User: The target is a bacterial DUF1844 domain-containing protein: MSKKGDGFTMEEEGKQKLSTREAMPKIDFSSFILSLYSSGLVQLGKVEEPSTGKKSVNLDLAQHSIDMIAMLEEKTCGNLTSDEENLLKTLLSELRLAYVEARA

The starting nanobody, numbered sequentially along its chain, is: EVQLVESGGGLVQPGGSLTLSCAASGFTGPFDVMAWYRQAPGKKRELVAGVNLDRSTLYMDSVKGRFTISRDNAKNSVYLQMNSLRAEDTAVYYCAAVLWIEFGKYEEYWGQGTLVTVSS

The two are predicted to dock like this:
């Protein structure tokens, strides 16, 4: 379940490689937390593991992924752009709810 | 110690409504996630709805538009408003509360359950 598949999509700013410094540094943080989020989804059985094509649940690894994103939220407080902050909060919220669902 | 107590279950006709409540005691801060699960006879326990501290929510597909989860952090309580009830909603409903306390530590607490029966 993604947010409004229209208005909230991750912008691929990192793919536009013109020599401009403003466009590059913010995209790297977003890509990093998306990779943690993706790992968490695989670990929660929401996405097939690429190597096996099967869904499985590893709650310990998923909890670790959640903890890393939560730690990043704390350590970056006040230092994120609005887009970065919104993405982080959304991903953390989605992953926490998916964790709760997977523990059923 | 932390205790969760559900209430509001009962017998209701199809199309009817119930409100489930769950109050936590023994913990003064807000939980990260509060949730309702259900378990029908012979079935696995499944998540019905969950709500984060920031009020974002998740619902299983079959209850979207019919059930509403909400929380009151001052009372350490979570509620499930169930409308347009169907026979397949019959189950024991469990309240759960979840904390991510610090790196590597996860705690969950469960209530004893309240029976909801939807029958003519």
């Amino acid at each position: 379940m993604s947010k409004k598949g229209d208005g909230f999509t991750m912008e691929e700013e990192g793919k536009q490689k013109l020599s401009t410094r403003e466009a590059m540094p913010k995209i790297d943080f977003s890509s990093f937390i998306l990779s943690l989020y993706s790992s968490g989804l695989v670990q929660l059985g929401k996405v097939e593991e690429p190597s096996t094509g099967k869904k499985s649940v590893n709650l310990d690894l998923a909890q670790h992924s959640i903890d890393m994103i939560a730690m990043l939220e704390e350590k970056t407080c006040g230092n994120l752009t609005s887009d970065e902050e919104n993405l982080l909060k959304t991903l953390l919220s989605e992953l926490r709810l998916a964790y709760v669902e997977a523990r059923a | 110690e932390v205790q969760l107590v559900e209430s509001g279950g009962g017998l209701v006709q199809p199309g009817g409504s119930l409100t489930l409540s769950c109050a936590a005691s023994g913990f003064t801060g807000p939980f990260d996630v509060m949730a309702w699960y259900r378990q029908a006879p012979g079935k696995k326990r499944e998540l019905v709805a969950g709500v984060n501290l920031d009020r974002s929510t998740l619902y299983m597909d079959s209850v979207k538009g019919r059930f509403t989860i909400s929380r009151d952090n001052a009372k350490n309580s979570v509620y499930l408003q169930m409308n347009s009830l169907r026979a397949e909603d019959t189950a024991v409903y469990y309240c759960a509360a979840v904390l991510w306390i610090e790196f590597g530590k996860y705690e969950e607490y469960w209530g004893q359950g309240t029976l909801v029966t939807v029958s003519s």

Reply: Every structure and binding outcome discussed here is a computational prediction, not a measurement.

User: Are V33L in CDR1 and E102P in CDR3 together likely to make the binder stickier?

Reply: The starting design has no reliable placement on the target, so neither residue has clear partners. The variant is likely less sticky. Its placement is also uncertain, so contacts cannot explain why.

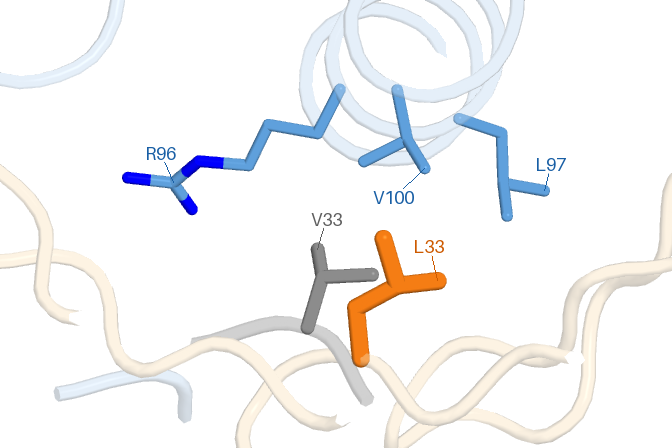
V33L is shown with the old side chain gray, the new one orange, and target R96, L97 and V100 blue. In every panel, a dashed line is a polar contact in that particular model; the discussion ignores those that don't recur across predictions.

User: How would binding shift with L58N in CDR2?

Reply: The partners of L58 are unknown too. Binding would likely weaken, with no dependable structure to suggest a reason. The starting sequence remains the working design.

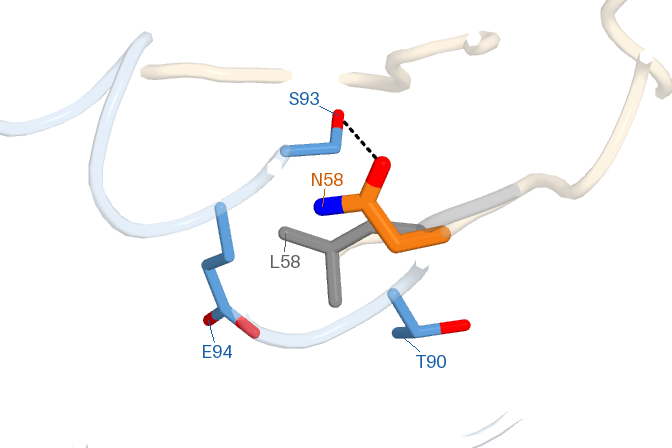
L58N is shown with target T90, S93 and E94, the old binder laid onto the new pose.

User: In which direction do G104E and E108L in CDR3 push binding?

Reply: Neither original residue can be placed against the target. The predicted push is downward, and the complex stays too uncertain to say why.

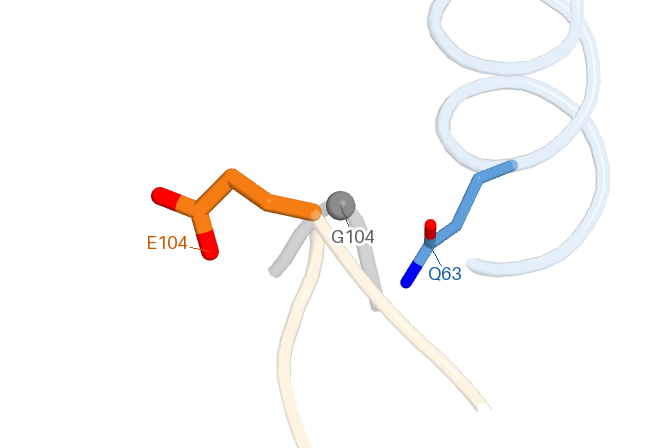
G104E is shown with target Q63.

User: Characterise the effect of F103P in CDR3.

Reply: F103 has no trustworthy contacts. The predicted effect is favourable, and F103P enters the working design. The binder now takes a definite position, with its P103 against target D67. Proline restricts the backbone and may hold the loop in a shape that fits.

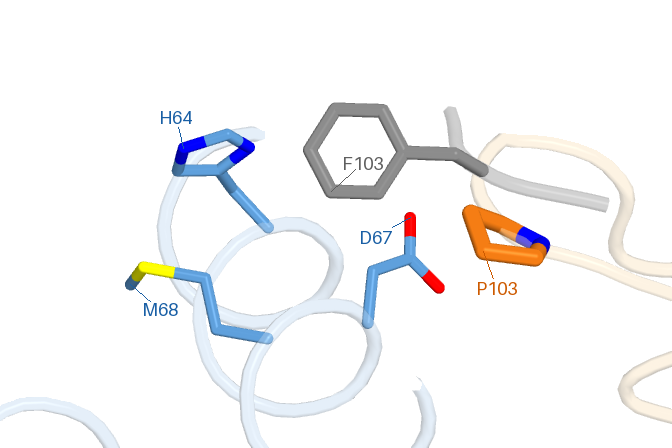
F103P is shown with target H64, D67 and M68.

User: Is Y106E in CDR3 likely to make the binder stickier?

Reply: Y106 lies against target Y99 and R103 and hydrogen-bonds to the latter. The variant is likely far less sticky, so Y106 stays. The binder loses its defined placement, suggesting that this working design depends on the tyrosine's contacts.

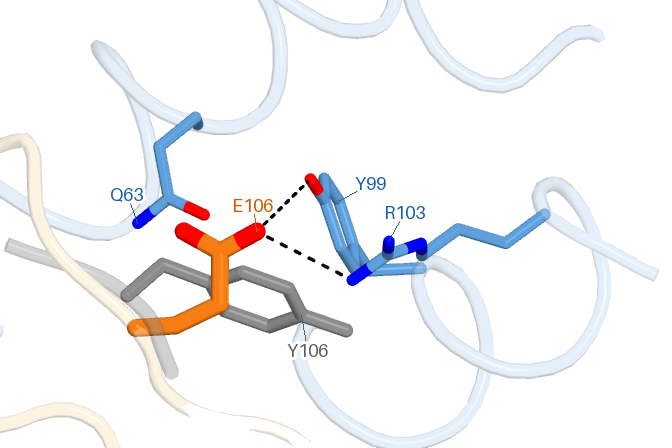
Y106E is shown with target Q63, Y99 and R103.

User: How would binding shift if the binder took on L58V?

Reply: L58 rests on target L97 and E101. Binding would probably strengthen greatly, and L58V is carried forward. Valine keeps both partners, while binder S56 gains a hydrogen bond to target E94 and binder P103 reaches target A70 and M71. Binder D54 loses its hydrogen bond to target S93, and binder Y106 its packing against target R103. The shorter hydrophobic side chain may let the whole binder settle better on the helices.

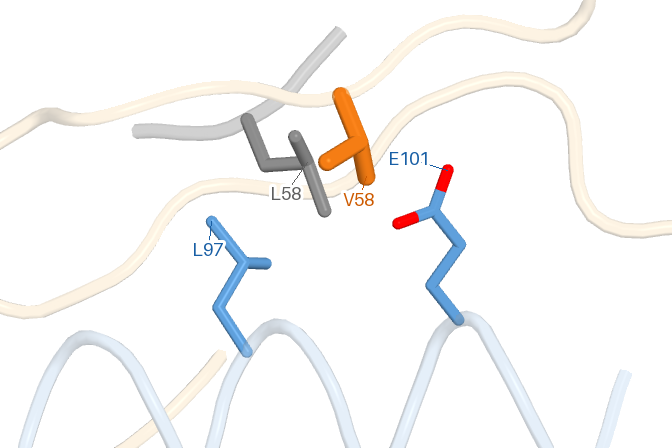
L58V is shown with target L97 and E101.

User: In which direction does V58N push binding?

Reply: V58 contacts target L97 and E101. The predicted push is sharply downward, so valine stays. Asparagine retains only L97. Binder Y37 gains packing and a hydrogen bond at target V100, but the hydrogen bonds from binder S56 and Y106 to target E94 and R103 disappear. A polar amide probably suits the leucine's greasy surface poorly.

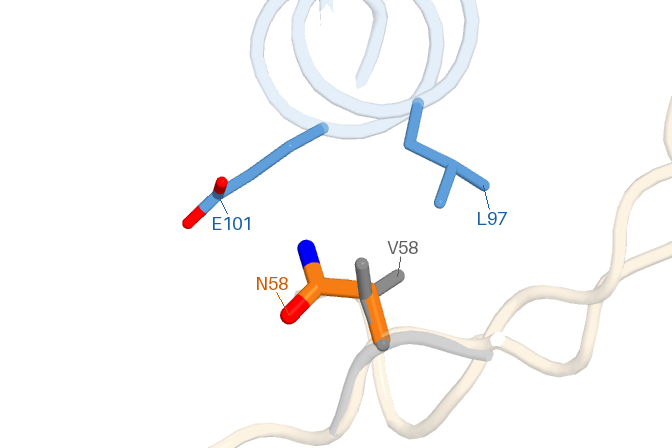
V58N is shown with target L97 and E101, the old binder laid onto the new pose.

User: Characterise the effect of V33W.

Reply: V33 nestles against target R96, L97 and V100. The predicted effect is strongly unfavourable, and the mutation is dropped. No convincing complex forms, probably because tryptophan is too large for that space.

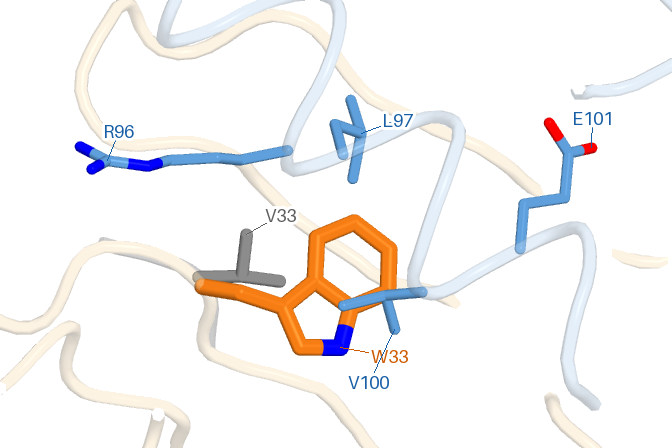
V33W is shown with target R96, L97, V100 and E101, the variant laid onto the earlier pose.

User: Are D54F in CDR2 and Y106E together likely to make the binder stickier?

Reply: D54 only grazes target K89, T90 and S93, while Y106 touches target Q63 and Y99 and hydrogen-bonds to target R103. The variant is likely stickier, and both mutations join the working design.

F54 now presses against the residues that aspartate grazed, and E106 forms a salt bridge with target R103. Binder V98, W100 and P103 lose contact with target V100, I66 and D67, respectively. The added packing and charge pairing may outweigh those losses, though this variant cannot apportion the credit. Y106E alone is predicted to be very harmful before L58V and D54F are present, so its effect seems to depend on context.

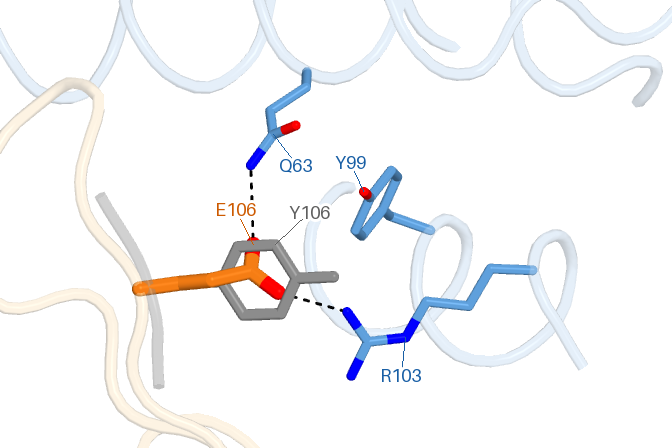
Y106E is shown with target Q63, Y99 and R103.

User: How would binding shift with V33F?

Reply: V33 still sits against target R96, L97 and V100. Binding would likely weaken greatly, so valine stays. As with tryptophan, the binder's position becomes uncertain, again suggesting too little room for a ring.

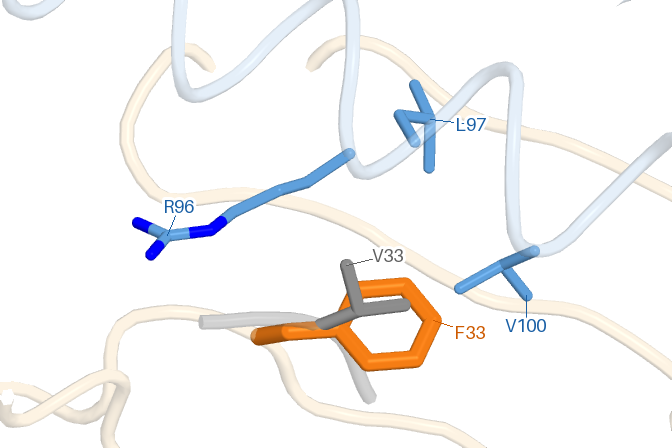
V33F is shown with target R96, L97 and V100.

User: In which direction does D32Y in CDR1 push binding?

Reply: D32 lies against target R96 and forms a salt bridge with it. Predicted binding moves steeply downward, and aspartate is kept. Tyrosine still touches the arginine but cannot pair with its charge, which probably explains the loss.

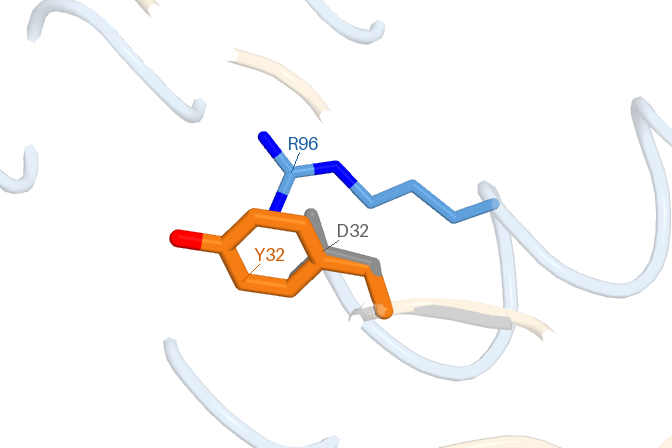
D32Y is shown with target R96.

User: Characterise the effect of N52R with S56A, both in CDR2.

Reply: N52 hydrogen-bonds to the side chain and backbone of target S93 and rests against target S93 and L97. S56 hydrogen-bonds to target E94. Binding is predicted to suffer badly, and neither mutation is kept.

The binder docks differently, with R52 hydrogen-bonding to target S31 and the backbone of target P25, and A56 touching that proline. Losing the small polar side chains may undo the original arrangement, but neither mutation can be blamed individually.

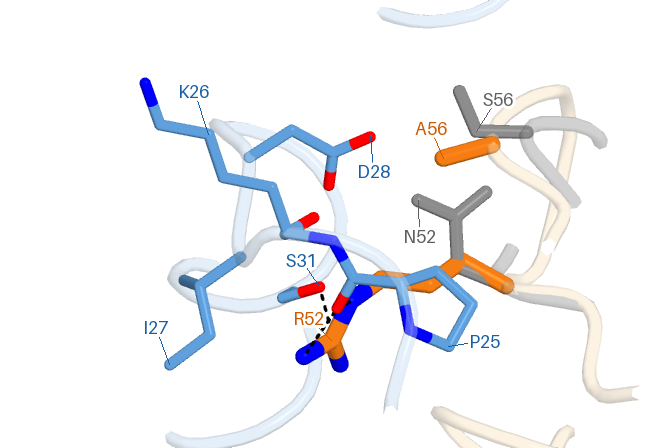
N52R and S56A are shown with target P25, K26, I27, D28 and S31, the old binder laid onto the new pose.

User: Are W100Y and G104N in CDR3 likely to make the binder stickier?

Reply: W100 leans on target R96 and Y99, and the backbone of G104 hydrogen-bonds to target D67. The variant is likely less sticky and is set aside. Y100 keeps only R96, N104 merely brushes D67, and binder D32 loses its salt bridge with target R96. The smaller ring may support that arginine less well, or the loop may need glycine's flexibility.

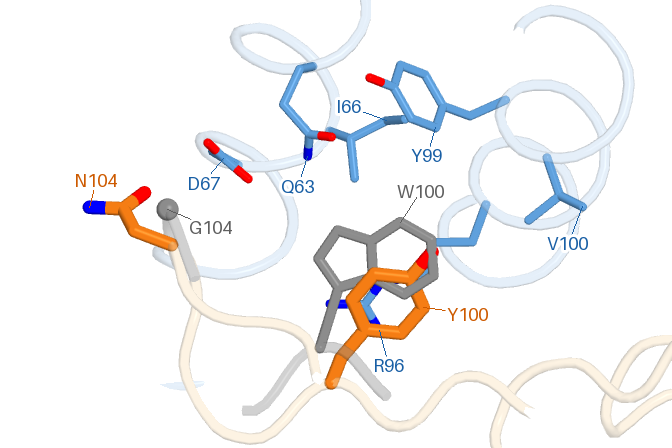
W100Y and G104N are shown with target Q63, I66, D67, R96, Y99 and V100.

User: How would binding shift with P103H?

Reply: P103 sits against target A70 and M71. Binding would probably not shift appreciably, so proline stays. Histidine makes only a glancing contact with target D67, which suggests that proline's packing is dispensable in this working design.

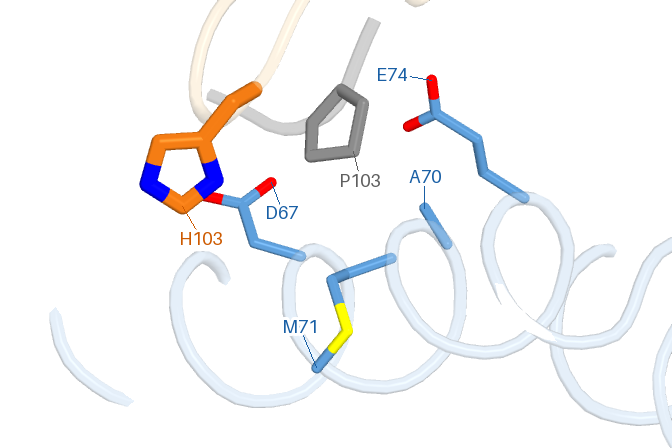
P103H is shown with target D67, A70, M71 and E74.

User: In which direction does F54L push binding?

Reply: F54 covers target K89, T90 and S93. Predicted binding stays about where it is, and phenylalanine is retained. Leucine keeps T90 and S93. Binder W100 and P103 regain target I66 and D67, while binder N52 loses a hydrogen bond to target S93. A hydrophobic side chain apparently serves here without being aromatic.

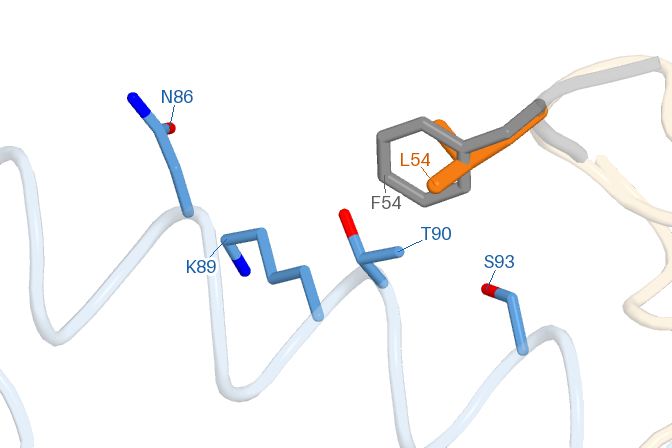
F54L is shown with target N86, K89, T90 and S93.

User: Characterise the effect of F54D.

Reply: F54 again starts against target K89, T90 and S93. The predicted effect is unfavourable, so F54 stays. Aspartate scarcely reaches those residues, and binder N52 loses a hydrogen bond to target S93. The leucine variant loses that bond without a clear penalty, so reduced packing is the likelier cause. Because binder E106 is unchanged, this reversal isolates a predicted benefit from D54F.

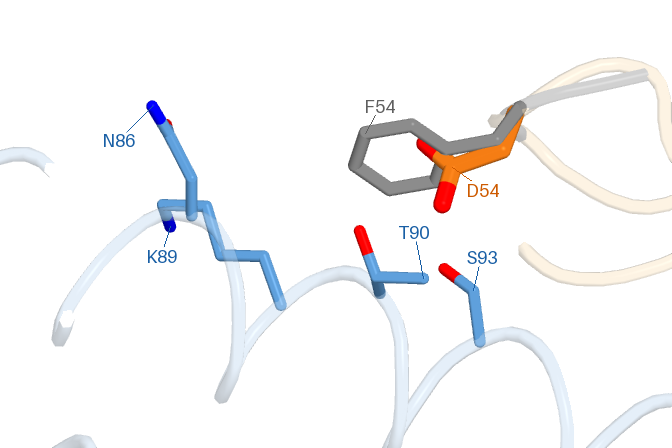
F54D is shown with target N86, K89, T90 and S93.

User: Is N52L likely to make the binder stickier?

Reply: N52 hydrogen-bonds to target S93 and also touches target L97. The variant is likely far less sticky, and asparagine stays. The binder no longer has a reliable placement. Leucine is similar in size but its side chain cannot hydrogen-bond, so the amide probably matters.

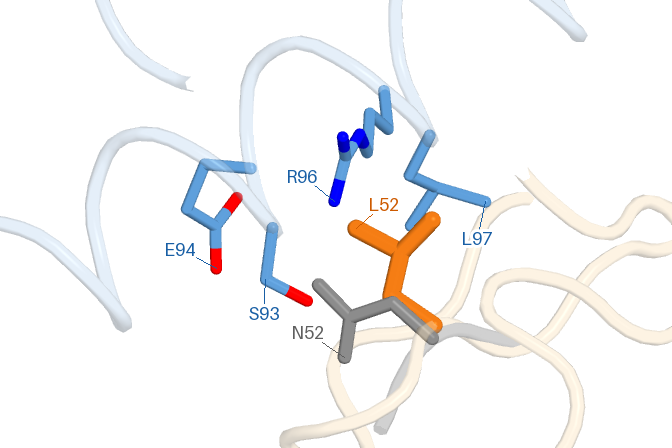
N52L is shown with target S93, E94, R96 and L97, the variant laid onto the earlier pose.

User: Which design comes out best overall?

Reply: The design carrying D54F, L58V, F103P and Y106E has a confidently modelled interface and is predicted to bind far better than the start: EVQLVESGGGLVQPGGSLTLSCAASGFTGPFDVMAWYRQAPGKKRELVAGVNLFRSTVYMDSVKGRFTISRDNAKNSVYLQMNSLRAEDTAVYYCAAVLWIEPGKEEEYWGQGTLVTVSS

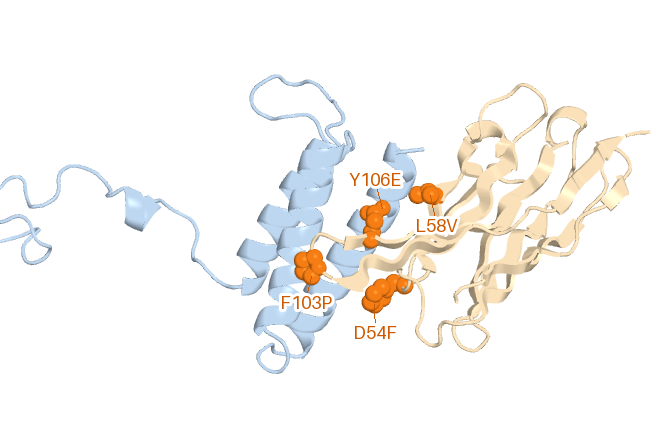
The final complex is shown with the target pale blue, the binder pale orange, and side chains that differ from the start as orange spheres.

User: What does this target want from a binder?

Reply: The predictions favour a close fit along the target's helical stretch from K89 to R103. Around target L97, they prefer compact hydrophobic valines at binder positions 33 and 58. Binder position 54 does best with a larger hydrophobic residue, phenylalanine or leucine, and position 52 with an asparagine that can hydrogen-bond to target S93.

Acidic side chains meet the target's arginines: binder D32 pairs with R96, and binder E106 and E108 with R103, the evidence being clearest for D32. Binder S56, W100 and G104 look worth keeping, though each is changed only alongside another mutation. At binder position 103, proline improves on phenylalanine, and histidine does about as well as proline in the final design.

The predictions argue against giving the binder aromatic bulk at 33, asparagine at 58, aspartate at 54, or replacements that remove the negative charge at 32 or the amide at 52.